# Fitting a minibinder's sheet to an Arthrobacter MepB family protein

The site on this MepB family protein from Arthrobacter posed a mixed chemical problem. An alanine-rich helix ran into a loop and a strand, presenting small nonpolar side chains, a methionine and a tryptophan alongside acidic groups and exposed backbone. A binder had to cover the nonpolar surface without leaving the polar groups short of hydrogen-bond partners.

Target sequence: MQQSMEMWAAAGLAWDDVAPEPEGADYRAHSLLLGGRPAVFRRAKTTPTKLGQFVTLWQRSADGPIRPFDTHDGVALFVIQAGQGAGLGQFVFPEAALARHGVVSIDGKGGKRAMRVYTPDVETTSAQARRSQTWQCDYFLPMDAPAARVLELYSA

The starting design, an 81-residue minibinder: DPDVIKFVQIRIHLPGDLLLNIVLFLVEEDGKFFLLIVIVKVNLKLKTSDKPIKISIPIKKEDKDKVKKFIKNLREEVKKQ

The two are predicted to dock like this:
Amino acid sequence: MQQSMEMWAAAGLAWDDVAPEPEGADYRAHSLLLGGRPAVFRRAKTTPTKLGQFVTLWQRSADGPIRPFDTHDGVALFVIQAGQGAGLGQFVFPEAALARHGVVSIDGKGGKRAMRVYTPDVETTSAQARRSQTWQCDYFLPMDAPAARVLELYSA
Amino acid sequence: DPDVIKFVQIRIHLPGDLLLNIVLFLVEEDGKFFLLIVIVKVNLKLKTSDKPIKISIPIKKEDKDKVKKFIKNLREEVKKQ
């Protein structure tokens, strides 16, 4: 999270209520407020044999099973740190984008418990991966992104 | 990627729509502890920032809890505003 907090500081974003999510610690899971808006943070991981990076993105339901994030959860922004070296950055997904692309469930229907993210430097080889990369990269910030660009995505 | 143990954000509003943004991080990397101080001046009207000043101070393991408490107390003072 340090690198993301440095980006937020350079853009003049305030953050607060940072709380680790212990069950998602492998993906550096946190909840927080970003500019007063509820947000979640994750760090995606490289996995063997597949391009891009993997991240879990789920809630624990009160009766025990994990479930997708839902439009009723009130999360405005999903921040996924991804990439390595010069390709390091973060995706800033508004809830509506993840709902539109079937990651966030709508009224308890659909959604996923994990996603694969593709930074712009990844050379995708399947049609499905290329389609995913195309829409995801509309929300990508390299670590050296100018403050105005950072604020544009975090205000969407 | 360092683990952030504790942090505080200090936001100082200056004349001319300027924000002085100061962040203190207690971080751990490879079993070593550091106090990272990041200082950045942001123009809120133009949505620009100066290049951040970063200061990294090694912290002895026996001093970790003192630094953690210092950051916690400073965060409590910031919240009183």

Nothing was tested at the bench, and all structures and changes in binding were a model's predictions. Each step added mutations to the baseline, the best design up to that point. Mutations always refer to the binder.

## 1. F7N and D17G

F7N with D17G greatly improved predicted binding, and the pair entered the baseline. On the binder's first strand, F7 had rested against target M5, W15 and V18. The smaller N7 kept the M5 contact and formed a hydrogen bond with W15, suggesting that a compact polar group suited this spot better than a ring.

Binder position 17, on the second strand, had no persistent contact before or after. Elsewhere, binder K79 gained a salt bridge to target D16, while binder R11 lost its hydrogen bond to the target's L13 backbone. N7 offered the more visible explanation, but the mutations were not separated.

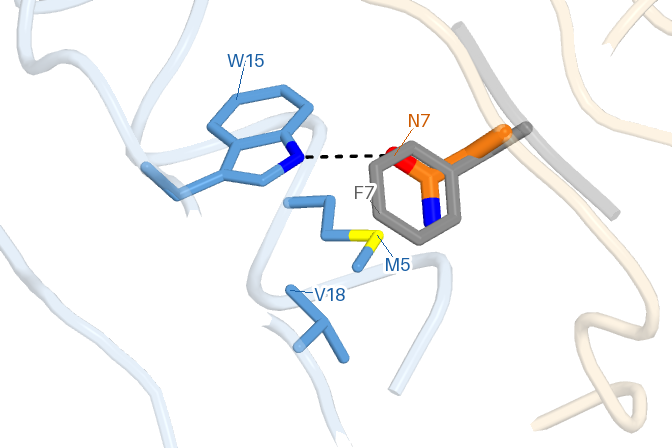
F7N beside target M5, W15 and V18, with the old side chain in gray, the new one in orange and target residues in blue. These views use one predicted model apiece and draw its polar contacts as dashes; the text counts only contacts that most of the models share.

## 2. V4N and V40I

Combining V4N and V40I reduced predicted binding. V4, on the first strand, had leaned on target Q2, whereas N4 only grazed target P20, and binder D1 lost contacts with target M1 and Q3. On the third strand, I40 covered target A9 and A10 just as valine had. The visible damage therefore lay near the binder's N-terminus, although a cost from the larger isoleucine could not be excluded.

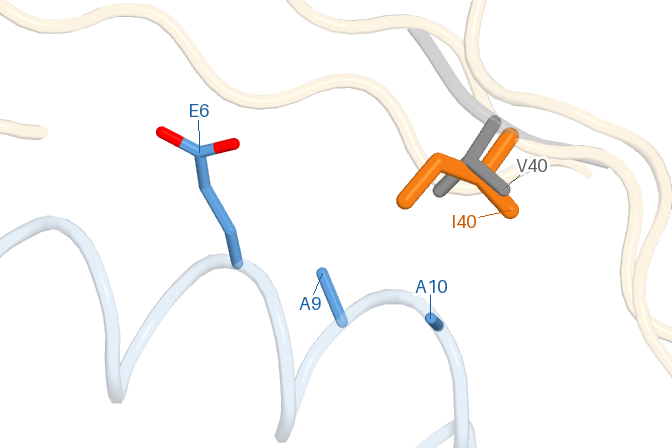
V40I with target E6, A9 and A10.

## 3. N7L and S49Q

With N7L and S49Q, predicted binding was sharply reduced. In the baseline, N7 hydrogen-bonded to target W15, and S49, on the fourth strand, to the backbone of target A10. The variant could not be placed reliably, so its contacts were unknown. Leucine's lack of a polar group and glutamine's extra length were both plausible liabilities.

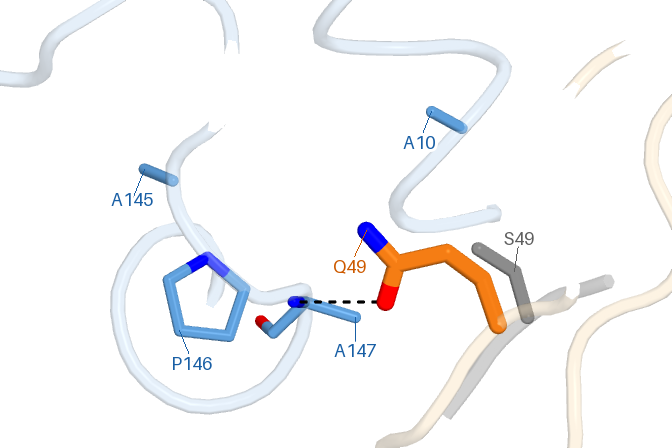
S49Q with target A10, A145, P146 and A147.

## 4. N7Q and F25R

The pair N7Q and F25R strongly reduced predicted binding. Q7 touched target M5 and W15 but made no hydrogen bond, as though the extra methylene had carried its amide out of position. On the second strand, F25 had covered target M5 and E6. R25 kept M5 and hydrogen-bonded to target Q2, while binder D1 and V4 lost contacts. A charge beside the methionine may have been a poor substitute for an aromatic face.

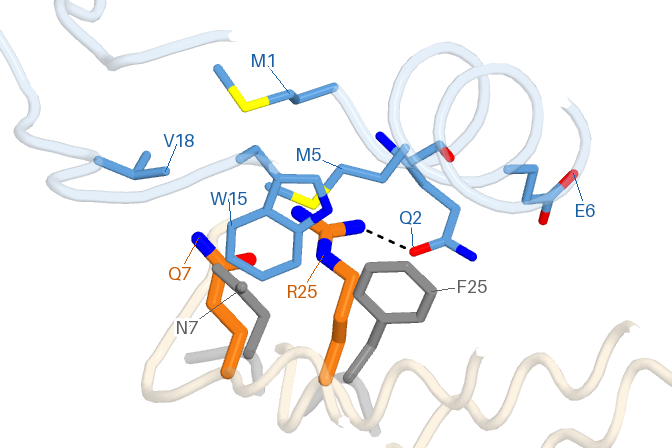
F25R and N7Q among target Q2, M5, E6 and W15.

## 5. L36I and K79Q

L36I and K79Q left predicted binding essentially unchanged, and neither was carried forward. On the third strand, I36 only brushed target Q2, against which leucine had sat. In the binder's helix, Q79 gave up the lysine's salt bridges to target D16 and D17. Those ion pairs seemed to contribute little, as is common where water competes for the charges.

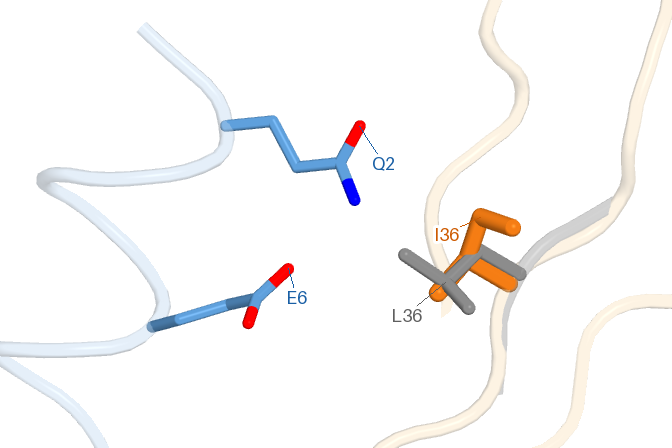
L36I near target Q2 and E6.

## 6. Q9M and S49D

Introducing Q9M and S49D reduced predicted binding by a wide margin. Q9, on the first strand, had hydrogen-bonded to the target backbone at L13 and W15, while M9 simply lay against target A9, A14 and W15. D49 stayed beside target A10 but lost serine's hydrogen bond to its backbone. A serine hydroxyl can donate to a carbonyl and a charged aspartate cannot, which may have explained part of the loss.

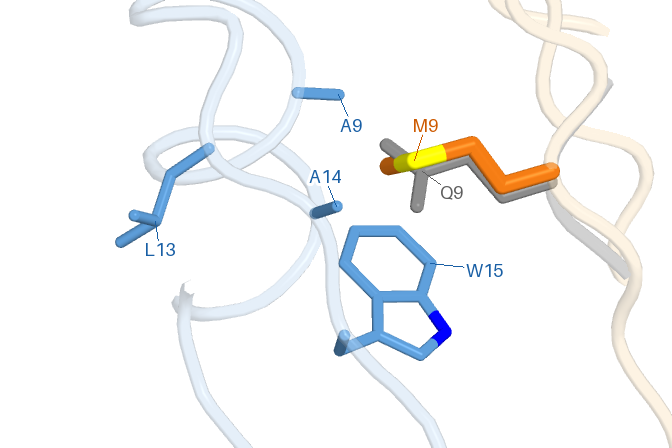
Q9M with target A9, L13, A14 and W15.

## 7. R11H and V42T

After R11H and V42T, predicted binding was much reduced. On the first strand, H11 retained contact with target A14 but lacked arginine's hydrogen bond to the target's G12 backbone, probably for want of reach. On the third strand, T42 exchanged valine's contact with target G12 for a hydrogen bond to the A10 backbone. Binder Q9 and V40 also lost contacts, so the new bond came with a poorer fit around it.

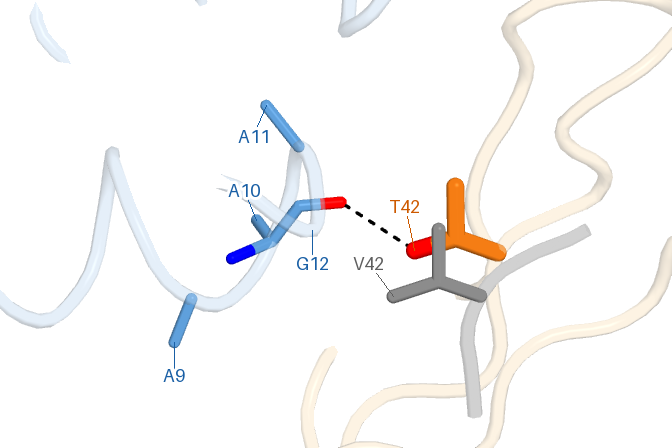
V42T beside target A9, A10, A11 and G12.

## 8. N7F and K47G

N7F together with K47G reduced predicted binding. The restored phenylalanine again met target M5, W15 and V18, at the expense of the W15 hydrogen bond. On the fourth strand, G47 preserved the main-chain hydrogen bond with target A148 but lost lysine's packing against target A148 and L151. Either change could have mattered, since a lysine's methylenes supply nonpolar surface that glycine lacks.

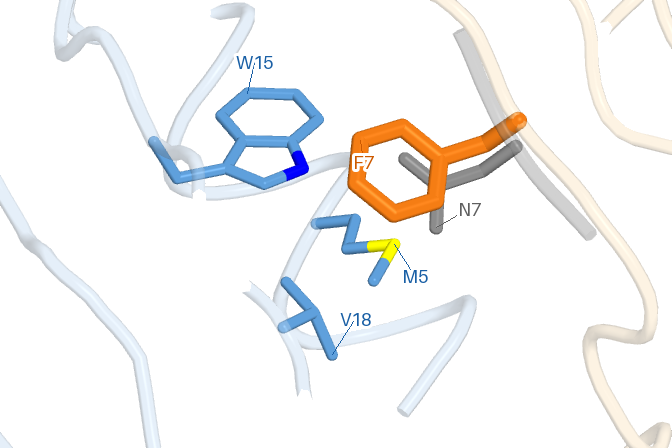
N7F with target M5, W15 and V18.

## 9. D1T and V4S

For D1T with V4S, predicted binding was reduced. At the binder's N-terminus, D1 had made hydrogen bonds to target M1, Q2, Q3, R28 and Q81. T1 managed only a glancing contact with target P20, and S4 lost valine's hold on target Q2 without finding another partner. This end of the binder appeared to have loosened, though the share due to each mutation was unclear.

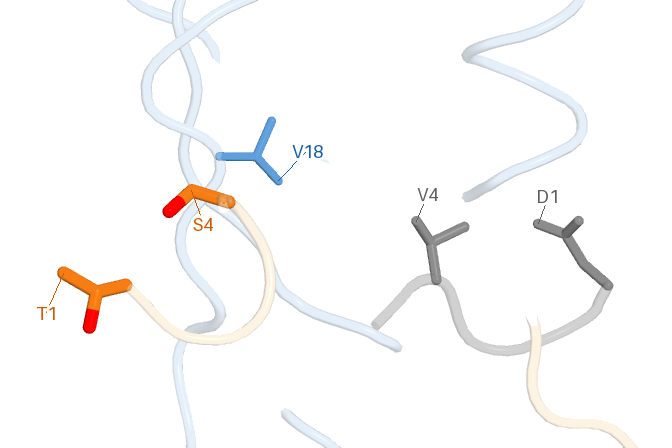
D1T and V4S near target V18, with the old binder superimposed on the new pose.

## 10. Q9I and N21Q

Q9I and N21Q greatly reduced predicted binding. I9 touched target A14 but could not replace glutamine's hydrogen bonds to the target backbone. On the second strand, Q21 still bonded to the backbone of target A9, without asparagine's close packing. The binder shifted on the target, and its D1 lost contacts with target M1 and Q3. A branched residue at 9 or a longer one at 21 might have forced that adjustment.

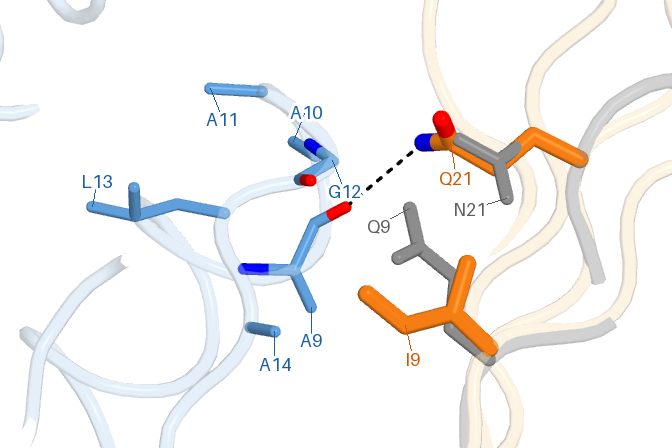
Q9I and N21Q along target A9 through A14, with the old binder overlaid on the new pose.

## 11. K6E and V27T

With K6E and V27T, predicted binding was improved, and both mutations joined the baseline. On the second strand, V27 had scarcely reached target Q2, whereas T27 settled against it. Threonine is close to valine in shape, and its hydroxyl may have made it a better neighbor for a glutamine.

Binder position 6, on the first strand, made no lasting contact as either residue, so any effect of its charge reversal was not explained by contacts. Binder D1 gained a hydrogen bond to target Q3, and binder F25 traded target E6 for W15. In this baseline, binder Q9 lay against W15 without its earlier hydrogen bonds.

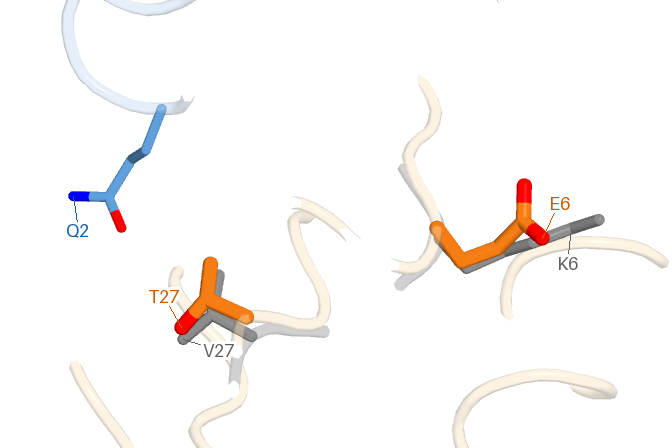
V27T and K6E, shown with target Q2.

## 12. Q9R and T27D

Q9R plus T27D severely reduced predicted binding. Q9 had touched target W15 and T27 target Q2, but the variant gave no dependable structure of the complex for comparison. Both mutations put charges on the binding face, where the cost of shedding water was a possible cause.

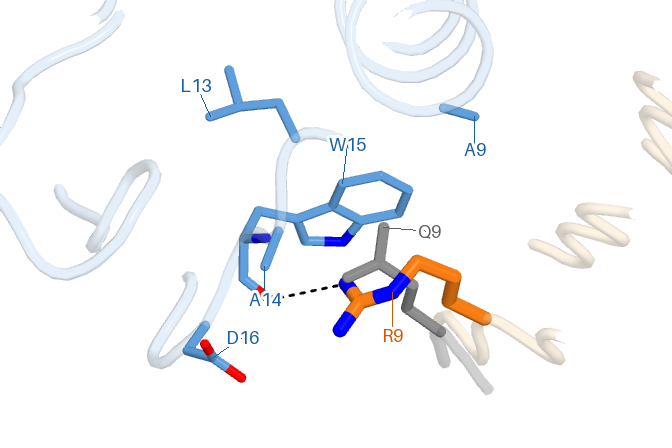
Q9R with target A9, L13, A14, W15 and D16.

## 13. D1N and Q9L

After D1N and Q9L, predicted binding was about the same, and the baseline stood. N1 kept a hydrogen bond to target Q3 and touched target R43, but lost most of aspartate's network. L9 covered target A14 as well as W15, and binder F25 and V38 gained contacts on the target helix. Either D1 and Q9 were both replaceable in this baseline, or gains and losses cancelled.

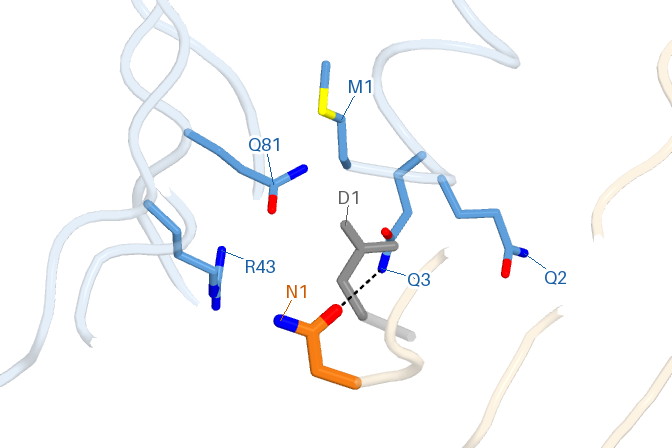
D1N among target M1, Q2, Q3, R43 and Q81.

## 14. F25D and T27R

F25D and T27R brought a large reduction in predicted binding. F25 had covered target M5 and W15, while D25 hardly reached M5. R27 stayed against target Q2 and added a hydrogen bond to it, but binder D1 lost contacts nearby. Replacing a ring with a short carboxylate probably left the nonpolar patch poorly covered, although arginine's bulk may also have contributed.

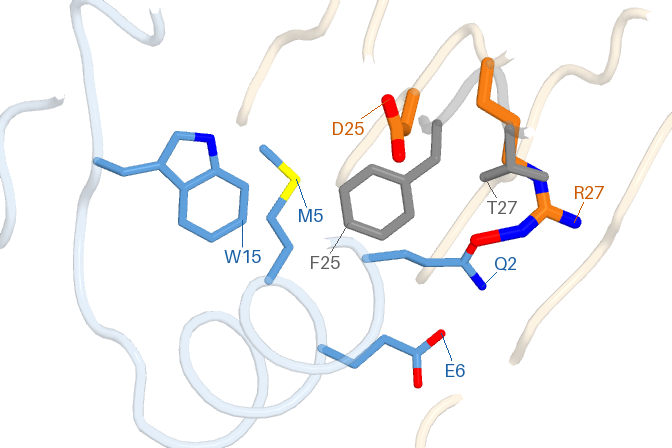
F25D and T27R with target Q2, M5, E6 and W15.

## 15. N7F and K47L

Pairing N7F with K47L reduced predicted binding substantially. F7 once more replaced the hydrogen bond to target W15 with nonpolar contacts. L47 touched target A148 but lost both the main-chain hydrogen bond and the contact with target L151. The drop was larger than in step 8, where that bond survived, which hinted at its value, though the baselines differed.

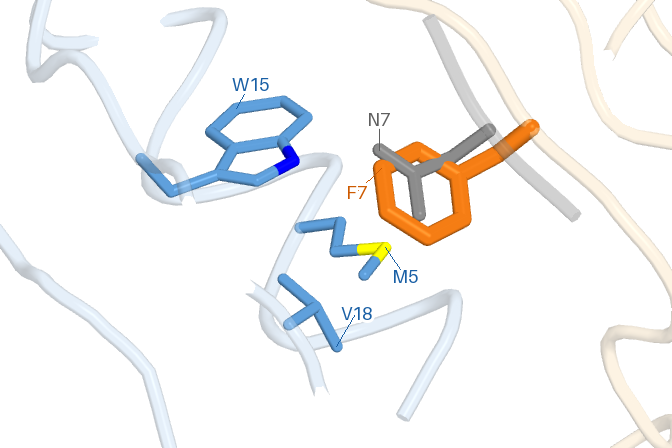
N7F beside target M5, W15 and V18.

## 16. N7Y and V38K

With N7Y and V38K, predicted binding was greatly reduced. Like phenylalanine, Y7 lay across target M5, W15 and V18 without a hydrogen bond, and binder F25 lost its contact with W15. On the third strand, K38 formed a salt bridge with target E6, which valine had only skimmed. Whatever that ion pair contributed, it did not rescue the combination.

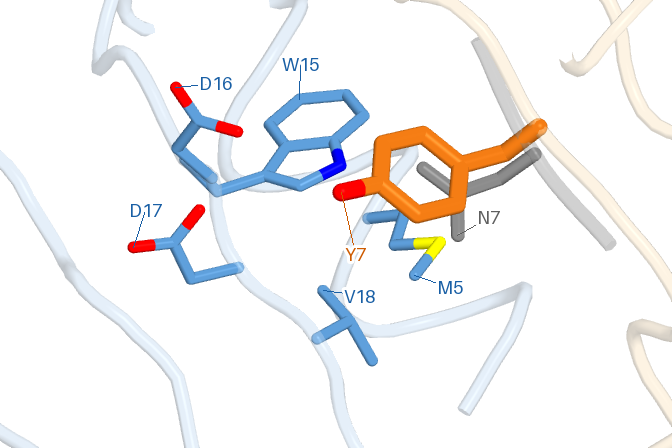
N7Y with target M5 and W15 through V18.

## 17. D3E and N7F

D3E and N7F reduced predicted binding. At the start of the first strand, D3 had formed a salt bridge with target R28. E3 carried the same charge yet made only marginal contact, suggesting that side-chain length mattered. F7 touched target M5 and V18 without bonding to W15, and binder D1 shifted toward target R43.

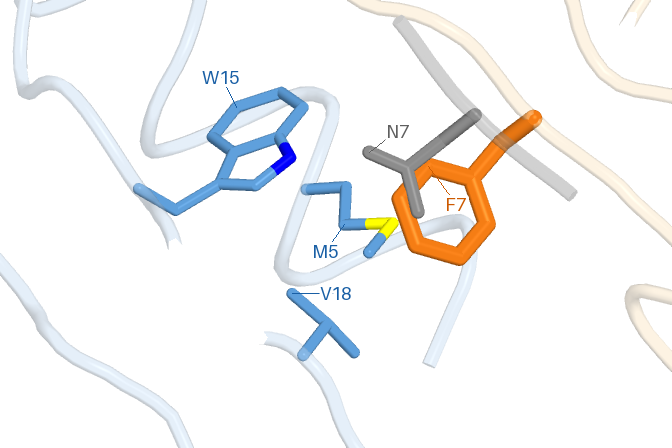
N7F near target M5, W15 and V18.

## 18. R11H and K47R

When R11H was combined with K47R, predicted binding was reduced. H11 again kept target A14 but lost the hydrogen bond to the target's G12 backbone. R47 reproduced lysine's contacts with target A148 and L151, including the main-chain bond. That made histidine the likelier cause, although it was never tested alone.

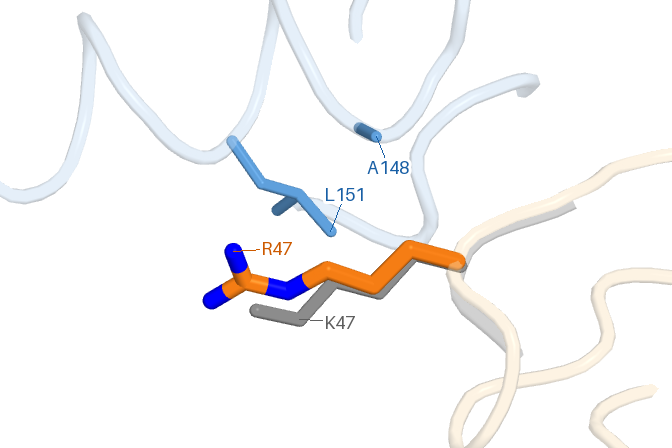
K47R with target A148 and L151.

## The best design and what the predictions favored

The best design came from step 11. It carried K6E, F7N, D17G and V27T, and its predicted binding was greatly improved over the start, with a confidently modelled interface.

Final sequence: DPDVIENVQIRIHLPGGLLLNIVLFLTEEDGKFFLLIVIVKVNLKLKTSDKPIKISIPIKKEDKDKVKKFIKNLREEVKKQ

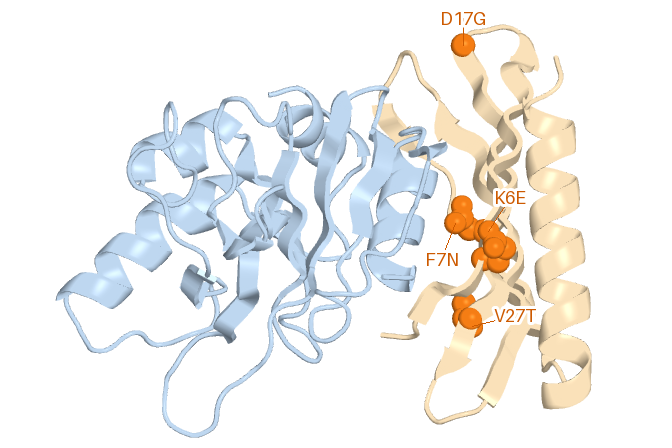
The whole final complex, with the target in pale blue, the binder in pale orange and side chains that differ from the start as orange spheres.

Because mutations came in pairs, the preferences at individual positions remained inferences. At the center, the predictions favored a short amide at binder position 7 to hydrogen-bond with target W15, beside an aromatic F25 covering target M5 and W15. Every variant that replaced N7, whether with leucine, glutamine or an aromatic residue, had reduced predicted binding.

Along the target's exposed backbone, the favored binder residues had the appropriate reach: a long R11 for target G12, a short N21 for target A9 and a small S49 for target A10. Lysine or arginine at binder position 47 preserved both packing and the main-chain bond to target A148. Near the target's N-terminus, the predictions favored a small nonpolar V4 and a compact, neutral T27 on the binder, with binder D3 paired to target R28.

The changes to avoid were extra bulk at binder position 7, charges at 25 or 27, polar replacements at 4, histidine at 11 and larger residues at 49. Positions 36 and 79 appeared more forgiving, and positions 1 and 9 accepted asparagine and leucine together. Overall, the predictions favored nonpolar cover combined with well-placed hydrogen bonds, and an added polar contact did not reliably make up for disturbing either.